# Editing a minibinder against an EthD domain-containing protein

An arginine projects from a strand of the EthD domain-containing protein of Novosphingobium, placing a positive charge among leucines and beside an alanine-rich helix. This surface was the site for an 83-residue helical minibinder. All structures and binding effects described here were computed rather than measured.

Target sequence: MSIKLAILPRTRAGLSREGLQAYLAHSHGPLVMAHGEVSGMFAGYVHHYVQDEPSPLGAALADRDALTIIRFACIEDMAASKASPAYAQIVGPDEDNFRELAGSLAMLLSETTVLAGPEDVARKLFIFRHGADAQDAQGWAEALAPILAAQGVDGPIAAWRINTVARTLEGPAPAELFDEVSLRGPIPADLANALTAAAQAYFADAPASVLVTRPRIFVSSQKD

Starting binder sequence: NKDESDQEILDLFLDILRKLAKNNGWSDDMYQDLVNELIKKFEKLIANANDDDDFFDFAIDLFLALIDIIQKAYKKQKEKEKQ

Folding the sequences together gives this model.
Amino acid sequence: MSIKLAILPRTRAGLSREGLQAYLAHSHGPLVMAHGEVSGMFAGYVHHYVQDEPSPLGAALADRDALTIIRFACIEDMAASKASPAYAQIVGPDEDNFRELAGSLAMLLSETTVLAGPEDVARKLFIFRHGADAQDAQGWAEALAPILAAQGVDGPIAAWRINTVARTLEGPAPAELFDEVSLRGPIPADLANALTAAAQAYFADAPASVLVTRPRIFVSSQKD
Amino acid sequence: NKDESDQEILDLFLDILRKLAKNNGWSDDMYQDLVNELIKKFEKLIANANDDDDFFDFAIDLFLALIDIIQKAYKKQKEKEKQ
């Protein structure tokens, strides 16, 4: 059984969004990759750097500057990685250089794939559906599928995954269900309106908060 | 079979402890204490489980117990090195 871990760090006091993202990209990420007893266990490792860009799919989620996804092939690989001396002595302690422990979040996710596609894209959206939970995932996927099919094979949405929180490891998630959307390009207004109308219909107009991100792939989850 | 899956994950985590003890040079007494603590957590999880409980939740609970045991072991080793 594969493992999907999401981490939402609380940016360390005094560090800007750009400062956090630069540290992750140029210091922390390379440090993790340099220690094979940690990163050698990864089946995926992607940083998502939050951008100052609006989305037609919801209001900006405040107070987050990055989101990290780590995948493991199985729980014993996650256990071996986190139990390693390099994690305990080097990788774990390095987190103090960019994040506050209080307010940082970590959760294990269940994933529903509505549209499979490439992970190397210019933008990924994380859309937190406040009030939704794991019981909504299948029905929401069914509502999304025809809309995504109608855009065509070369449409602006390259992939769409629904994440639900299977287990909280640190703090409460912003929502129990959130979409993970890979974009080839901007979402045209007609498509955005259809997606918004579907969400309003399915979630009874419950609010959504969005992180617009730029992904950086350290370990690809896609095999050739 | 749920009982076989529970035992398999315990055996995998015990193997992680064995490899860590070897690589860190932990004493046989320290290693046995950690093994006994993990087995005790496993037995407590089994004793408190319903037949309908999800294996994923069991595996995560045992994972968290393993990480807690290992973090305490590193702290104990660090304190002993200061003496």
């Amino acid at each position: 059984m594969s493992i999907k871990l999401a981490i939402l760090p609380r940016t360390r006091a005094g560090l800007s969004r750009e400062g956090l993202q630069a540290y992750l990209a140029h210091s922390h990420g390379p440090l993790v990759m340099a220690h094979g007893e940690v990163s050698g266990m990864f089946a995926g490792y992607v940083h998502h750097y939050v951008q100052d860009e609006p989305s037609p799919l919801g209001a900006a989620l405040a107070d987050r500057d990055a989101l990290t996804i780590i995948r493991f092939a199985c729980i014993e690989d996650m256990a071996a990685s986190k139990a390693s001396p390099a994690y305990a002595q080097i990788v774990g302690p390095d987190e103090d250089n960019f994040r506050e422990l209080a307010g940082s979040l970590a959760m294990l996710l269940s994933e529903t794939t509505v549209l499979a596609g490439p992970e190397d894209v210019a933008r990924k959206l994380f859309i937190f559906r406040h009030g939704a939970d794991a019981q909504d995932a299948q029905g929401w996927a069914e509502a999304l599928a025809p809309i995504l099919a109608a855009q065509g094979v070369d449409g602006p949405i390259a992939a769409w995954r629904i994440n639900t929180v299977a287990r909280t490891l640190e703090g409460p998630a912003p929502a129990e269900l959130f979409d993970e959307v890979s974009l080839r390009g901007p979402i045209p207004a007609d498509l955005a309106n259809a997606l918004t109308a579907a969400a309003q219909a399915y979630f009874a107009d419950a609010p959504a908060s969005v992180l617009v991100t730029r992904p950086r792939i350290f370990v690809s989850s896609q095999k050739d | 079979n749920k009982d076989e899956s529970d035992q398999e994950i315990l055996d995998l985590f015990l193997d992680i402890l064995r490899k860590l003890a070897k690589n860190n040079g932990w004493s046989d007494d320290m290693y046995q204490d950690l093994v006994n603590e993990l087995i005790k957590k496993f037995e407590k999880l089994i004793a408190n489980a319903n037949d309908d409980d999800d294996f994923f939740d069991f595996a995560i609970d045992l994972f968290l117990a393993l990480i807690d045991i290992i973090q305490k072991a590193y702290k104990k080793q660090k304190e002993k090195e200061k003496q």

In the starting model, binder helix 1 lay along the target helix from I75 to A83. Binder helix 3 covered the same stretch and reached the target strands bearing L108 and the arginine, R167. Each step was compared with the parent, meaning the best design up to that point.

## F13->Y/A59->Y/L64->Y

For the F13->Y/A59->Y/L64->Y variant, predicted binding deteriorated sharply. In the parent, binder F13 rested against target I75, E76 and A79, while binder A59 grazed target I75 and binder L64 grazed target R167 and L169. The variant could not be placed reliably on the target. The tyrosines may have crowded the interface or buried unpaired hydroxyls, but their effects could not be separated.

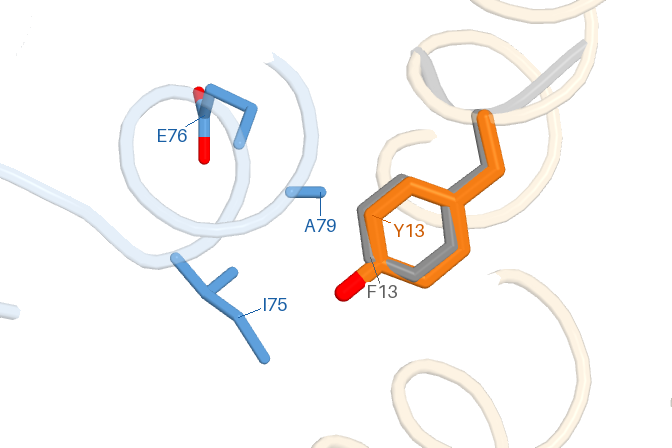
F13->Y is laid onto the parent's pose near target I75, E76 and A79, with the old side chain gray, the new one orange and target residues blue. In every panel, a dashed line is a polar contact in that particular model; only those that persist from model to model count as bonds in the text.

## F56->I/I60->D/Y74->W

The predicted effect of F56->I/I60->D/Y74->W on binding was strongly unfavorable. Binder F56 had covered target M1, L108 and A166, and binder I60 had met target L108 and R167. Binder Y74 had hydrogen-bonded to the backbone of target A83 while lying against P85 and A88. No dependable complex emerged. Burying a carboxylate beside a leucine and losing the tyrosine hydroxyl were both plausible costs.

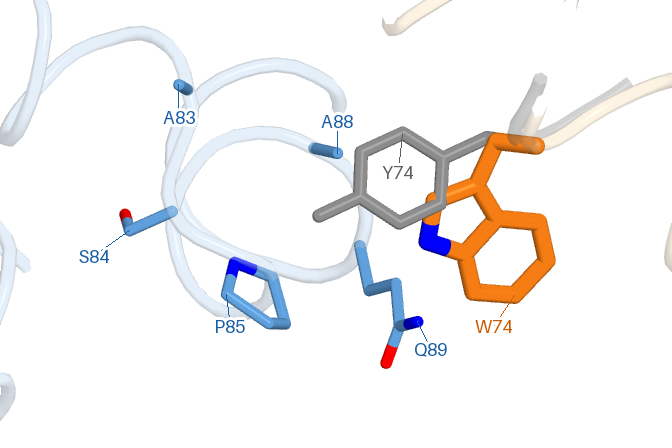
Y74->W is laid onto the parent's pose beside target A83, P85 and A88.

## F13->L/L20->V/I60->Q

F13->L/L20->V/I60->Q was predicted to disfavor binding heavily. The edits shrank binder F13 over the target helix, shortened binder L20 opposite target A83, and put a polar amide where binder I60 had met target L108 and R167. Reduced nonpolar coverage was a possible cause, although the variant's position was too uncertain to show new contacts.

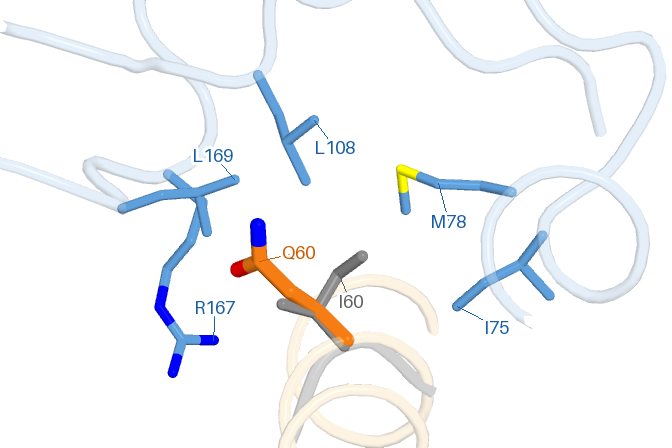
I60->Q is laid onto the parent's pose near target L108, R167 and L169.

## L12->T/F13->Y/A59->T

For the L12->T/F13->Y/A59->T variant, binding was expected to weaken. Binder T12 still met target E76, and binder T59 engaged target I75 more fully than alanine had. However, binder Y13 kept only target A79, while binder I9 and I16 parted from target I75 and A80, respectively. The pattern suggested a looser fit along helix 1.

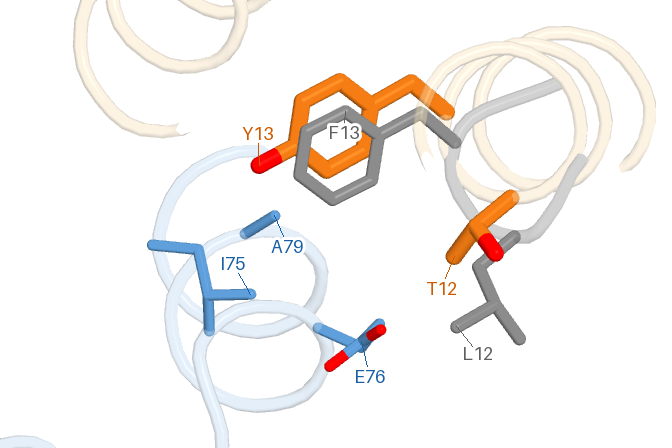
F13->Y and L12->T are shown with target I75, E76 and A79.

## I16->L/F63->W/Y74->L

The computed effect of I16->L/F63->W/Y74->L on binding was strongly unfavorable. Binder L16 preserved the contacts with target A79 and A80. Binder W63 kept target M78, A79 and K82 but exchanged I75 for L169. Binder L74, lacking a hydroxyl, lost the hydrogen bond to target A83 and touched only P85. Elsewhere, binder N24 gained target P85 and binder I9 lost target I75. The missing hydrogen bond and reduced coverage of target I75 may both have contributed.

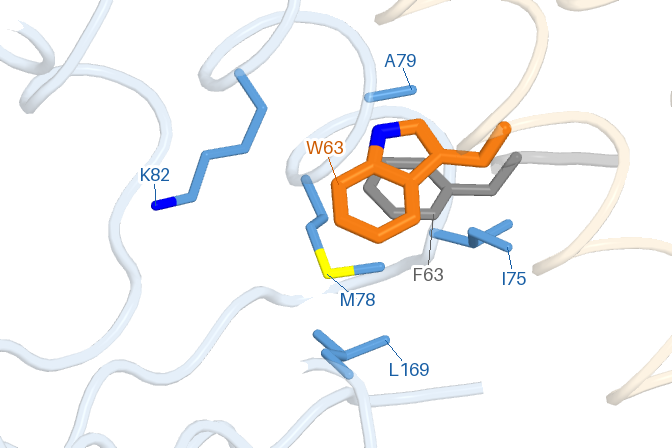
F63->W is shown among target I75, M78, A79, K82 and L169.

## L20->I

L20->I, within binder helix 1, was predicted to favor binding, and the variant became the parent. Both side chains rested on target A83, so the contacts did not explain the gain. Isoleucine branches closer to the backbone and may have fitted the alanine more snugly with the same nonpolar bulk.

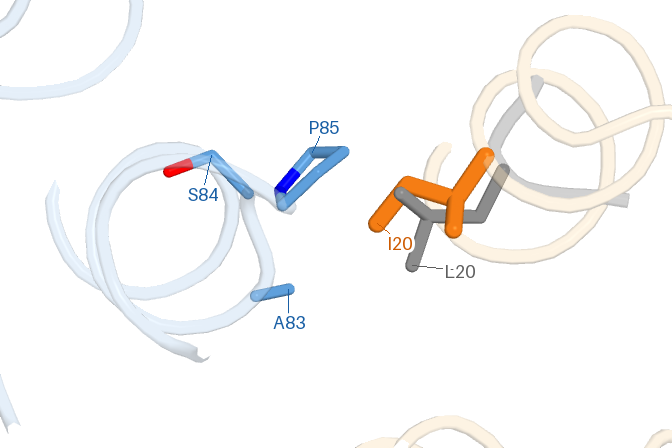
L20->I is shown beside target A83, S84 and P85.

## K22->Q/F56->D/A65->D

For the K22->Q/F56->D/A65->D variant, modelled binding deteriorated. Binder positions 22 and 65 had no persistent contact with the target before or after. Binder D56 retained target M1 but gave up L108 and A166, and the parent's salt bridge between binder D57 and target R167 disappeared. Either loss could have mattered, as could the poor helix-forming tendency of aspartate.

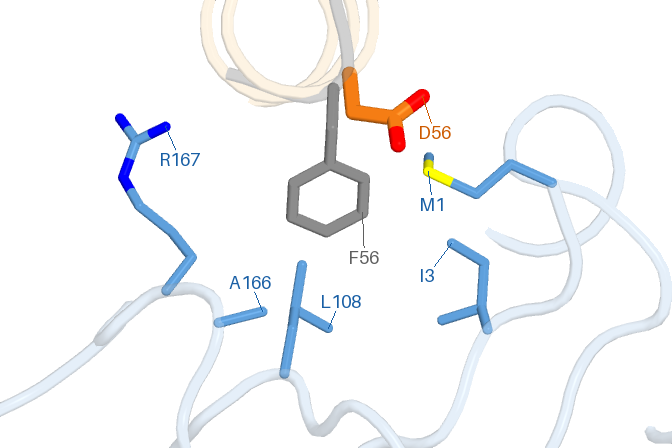
F56->D is shown with target M1, L108, A166 and R167.

## F56->K/I60->M/L66->A

The effect of F56->K/I60->M/L66->A on binding was predicted to be severely unfavorable. Flexible side chains replaced binder F56 and I60, both of which had lain against target L108, and alanine truncated binder L66, which had only brushed target A79. No trustworthy arrangement of the complex was obtained, so a poorer fit against the strands remained conjecture.

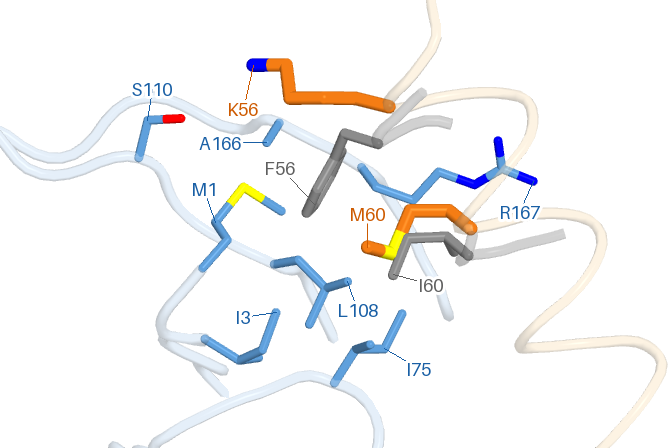
I60->M and F56->K are shown near target M1, L108, A166 and R167.

## F56->D/F63->Y/Q71->K

F56->D/F63->Y/Q71->K had a roughly neutral influence on predicted binding, and the parent was kept. Binder D56 again touched only target M1. Binder Y63 held target I75, M78 and A79 but released K82, and binder K71 lost the glutamine's glancing contact with that lysine. Meanwhile, binder A59 settled against target I75. The ring at binder position 56 thus seemed dispensable, unless the accompanying edits offset its loss.

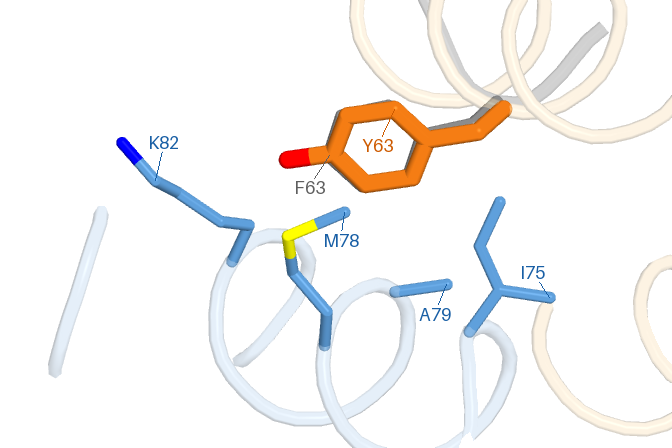
F63->Y is shown among target I75, M78, A79 and K82.

## D61->F

For the D61->F variant, computed binding deteriorated drastically. Binder D61, in helix 3, had formed a salt bridge with target R167, which an uncharged ring could not reproduce, and the variant had no reliable placement. Because the edit stood alone, it implied that pairing the arginine with a carboxylate here helped to anchor the binder.

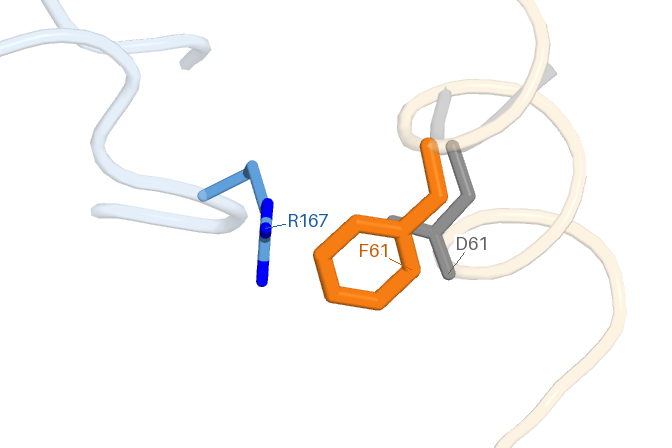
D61->F is shown beside target R167.

## I67->M

The predicted effect of I67->M on binding was essentially null, and the edit was not retained at this step. Binder I67 had leaned on target K82 and A83, whereas methionine met A79 and K82. The flexible nonpolar chain apparently served about as well. The salt bridge from binder D57 to target R167 also vanished, suggesting that it mattered less than the one from binder D61.

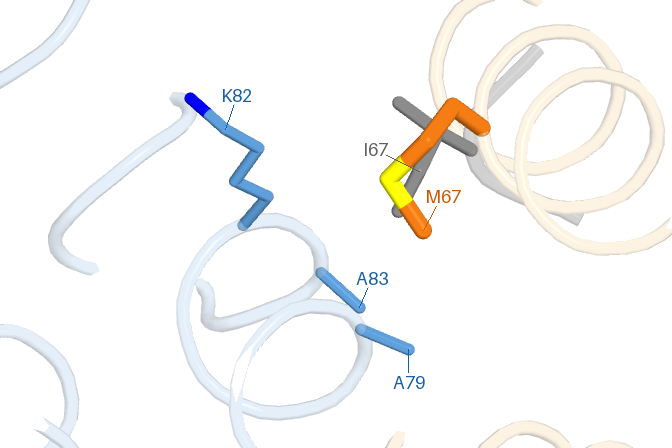
I67->M is shown with target A79, K82 and A83.

## F63->Y/L66->F/I67->M

F63->Y/L66->F/I67->M, within binder helix 3, was predicted to favor binding, and all three edits entered the parent. Binder F66 lay across target A79 and A83, where leucine had merely skimmed A79. Binder Y63 covered target I75, M78 and A79 but no longer K82, while binder M67 held target K82 and A83. Elsewhere, binder F56 exchanged target L108 for I3, binder A59 gained target I75, and binder I16 and L64 drew away from target A79 and L169, respectively.

Alanines leave room for a broad ring, making binder F66 an attractive explanation, especially as the other edits had appeared in neutral variants. L66->F was never tested alone, however, so the gain belonged to the combination.

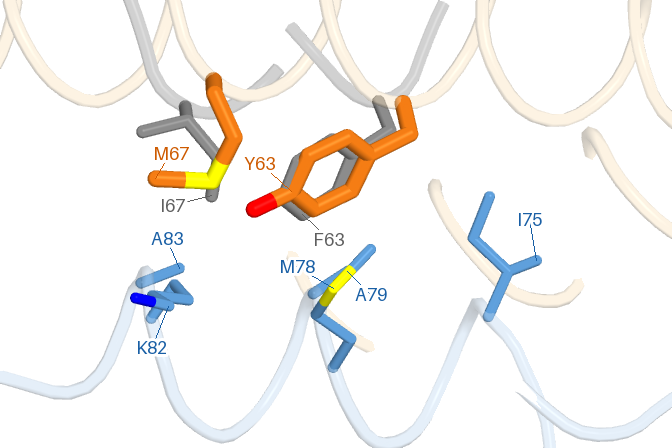
F63->Y and I67->M are shown along target I75, M78, A79, K82 and A83.

## L12->M/D15->R/F56->D

For the L12->M/D15->R/F56->D variant, predicted binding persisted almost unchanged, and the parent stood. Binder M12 met target E76 as leucine had, and binder position 15 stayed clear of the target. Binder D56 kept target M1 but lost I3. Binder F13 also lost target I75 and E76, and binder I16 lost target A80. The contacts did not explain why these losses cost so little.

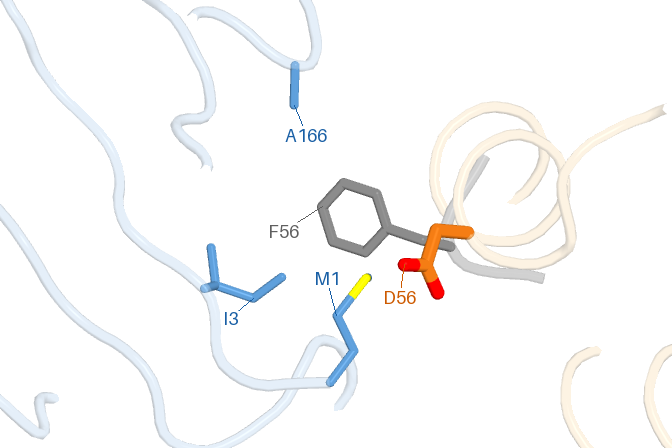
F56->D is shown near target M1, I3 and A166.

## N24->A

The computed effect of N24->A on binding was negligible, and the edit was set aside. Binder N24, in helix 1, had lightly touched target P85 and Q89, and alanine still grazed P85. Although binder F13 lost target I75, the result suggested that this peripheral amide contributed little.

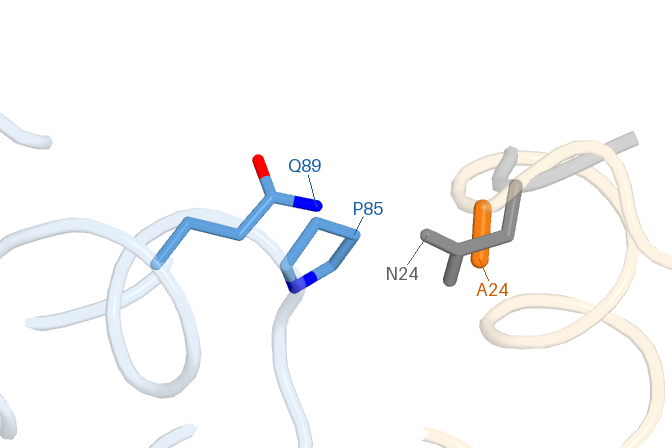
N24->A is shown beside target P85 and Q89.

## L64->I

L64->I, within binder helix 3, had a neutral influence on modelled binding and was not carried forward. Leucine had sat at the fringe of target R167 and L169, whereas isoleucine pressed against L169. Closer nonpolar contact at this edge apparently added little.

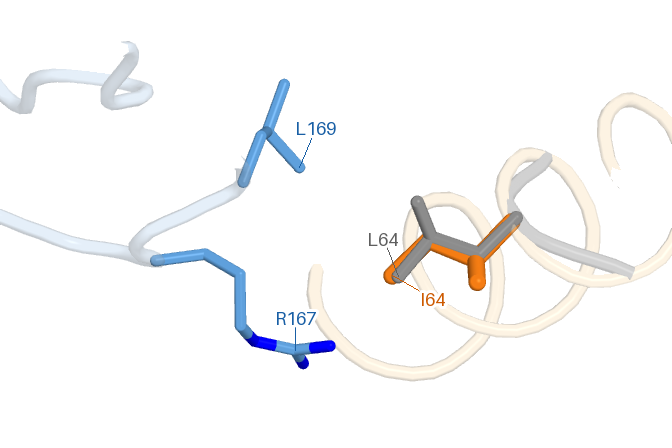
L64->I is shown with target R167 and L169.

## F13->Y/I60->L/M67->K

For the F13->Y/I60->L/M67->K variant, predicted binding fell steeply. The edits added a hydroxyl facing target I75, E76 and A79, altered the branching against target L108 and R167, and placed a positive charge beside target K82. Poor fit or charge repulsion could have been responsible, but no credible complex was available to distinguish them.

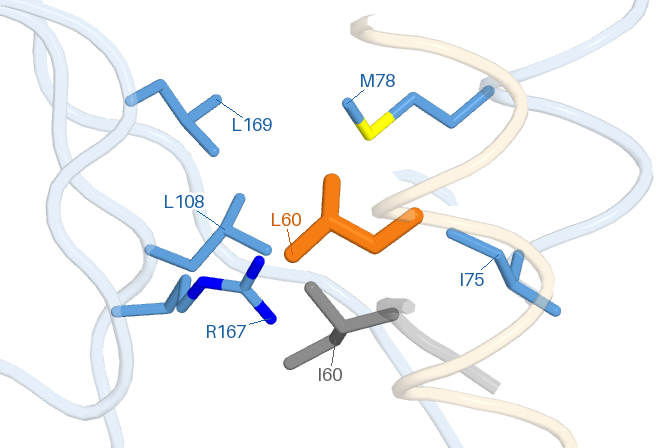
I60->L is shown near target I75, M78, L108 and R167.

## The design carrying L20->I/F63->Y/L66->F/I67->M

The best design overall combined L20->I with F63->Y/L66->F/I67->M. It was predicted to bind better than the starting binder, and its interface was modelled with confidence.

Final binder sequence: NKDESDQEILDLFLDILRKIAKNNGWSDDMYQDLVNELIKKFEKLIANANDDDDFFDFAIDLYLAFMDIIQKAYKKQKEKEKQ

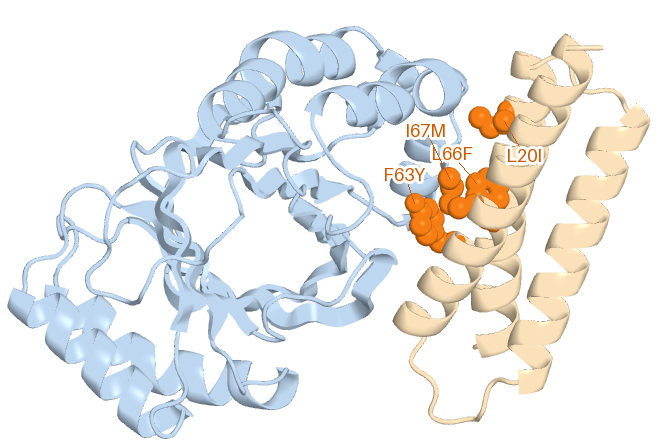
The whole final complex is shown with the target pale blue, the binder pale orange and the side chains that differ from the start as orange spheres.

Along the target helix, the predictions favored broad, largely nonpolar coverage. Isoleucine was preferred to leucine at binder position 20, and binder Y63, F66 and M67 worked as a set, flanked by I16 and I70. At the strands, they favored an acidic side chain at binder position 61 to pair with target R167, supported by binder D57.

The predictions also favored keeping the binder's branched I60 against target L108, its aromatic F13 against the target helix, and its Y74 hydrogen-bonded to the backbone of target A83. Every variant altering these residues fared worse, although each carried other edits too. Binder positions 15, 24, 56, 64 and 71 tolerated some substitutions without benefit. The clearest change to avoid was removing the carboxylate of binder D61. More tentatively, the predictions argued against replacing binder I60, F13 or Y74, or setting a positive charge against target K82 from binder position 67.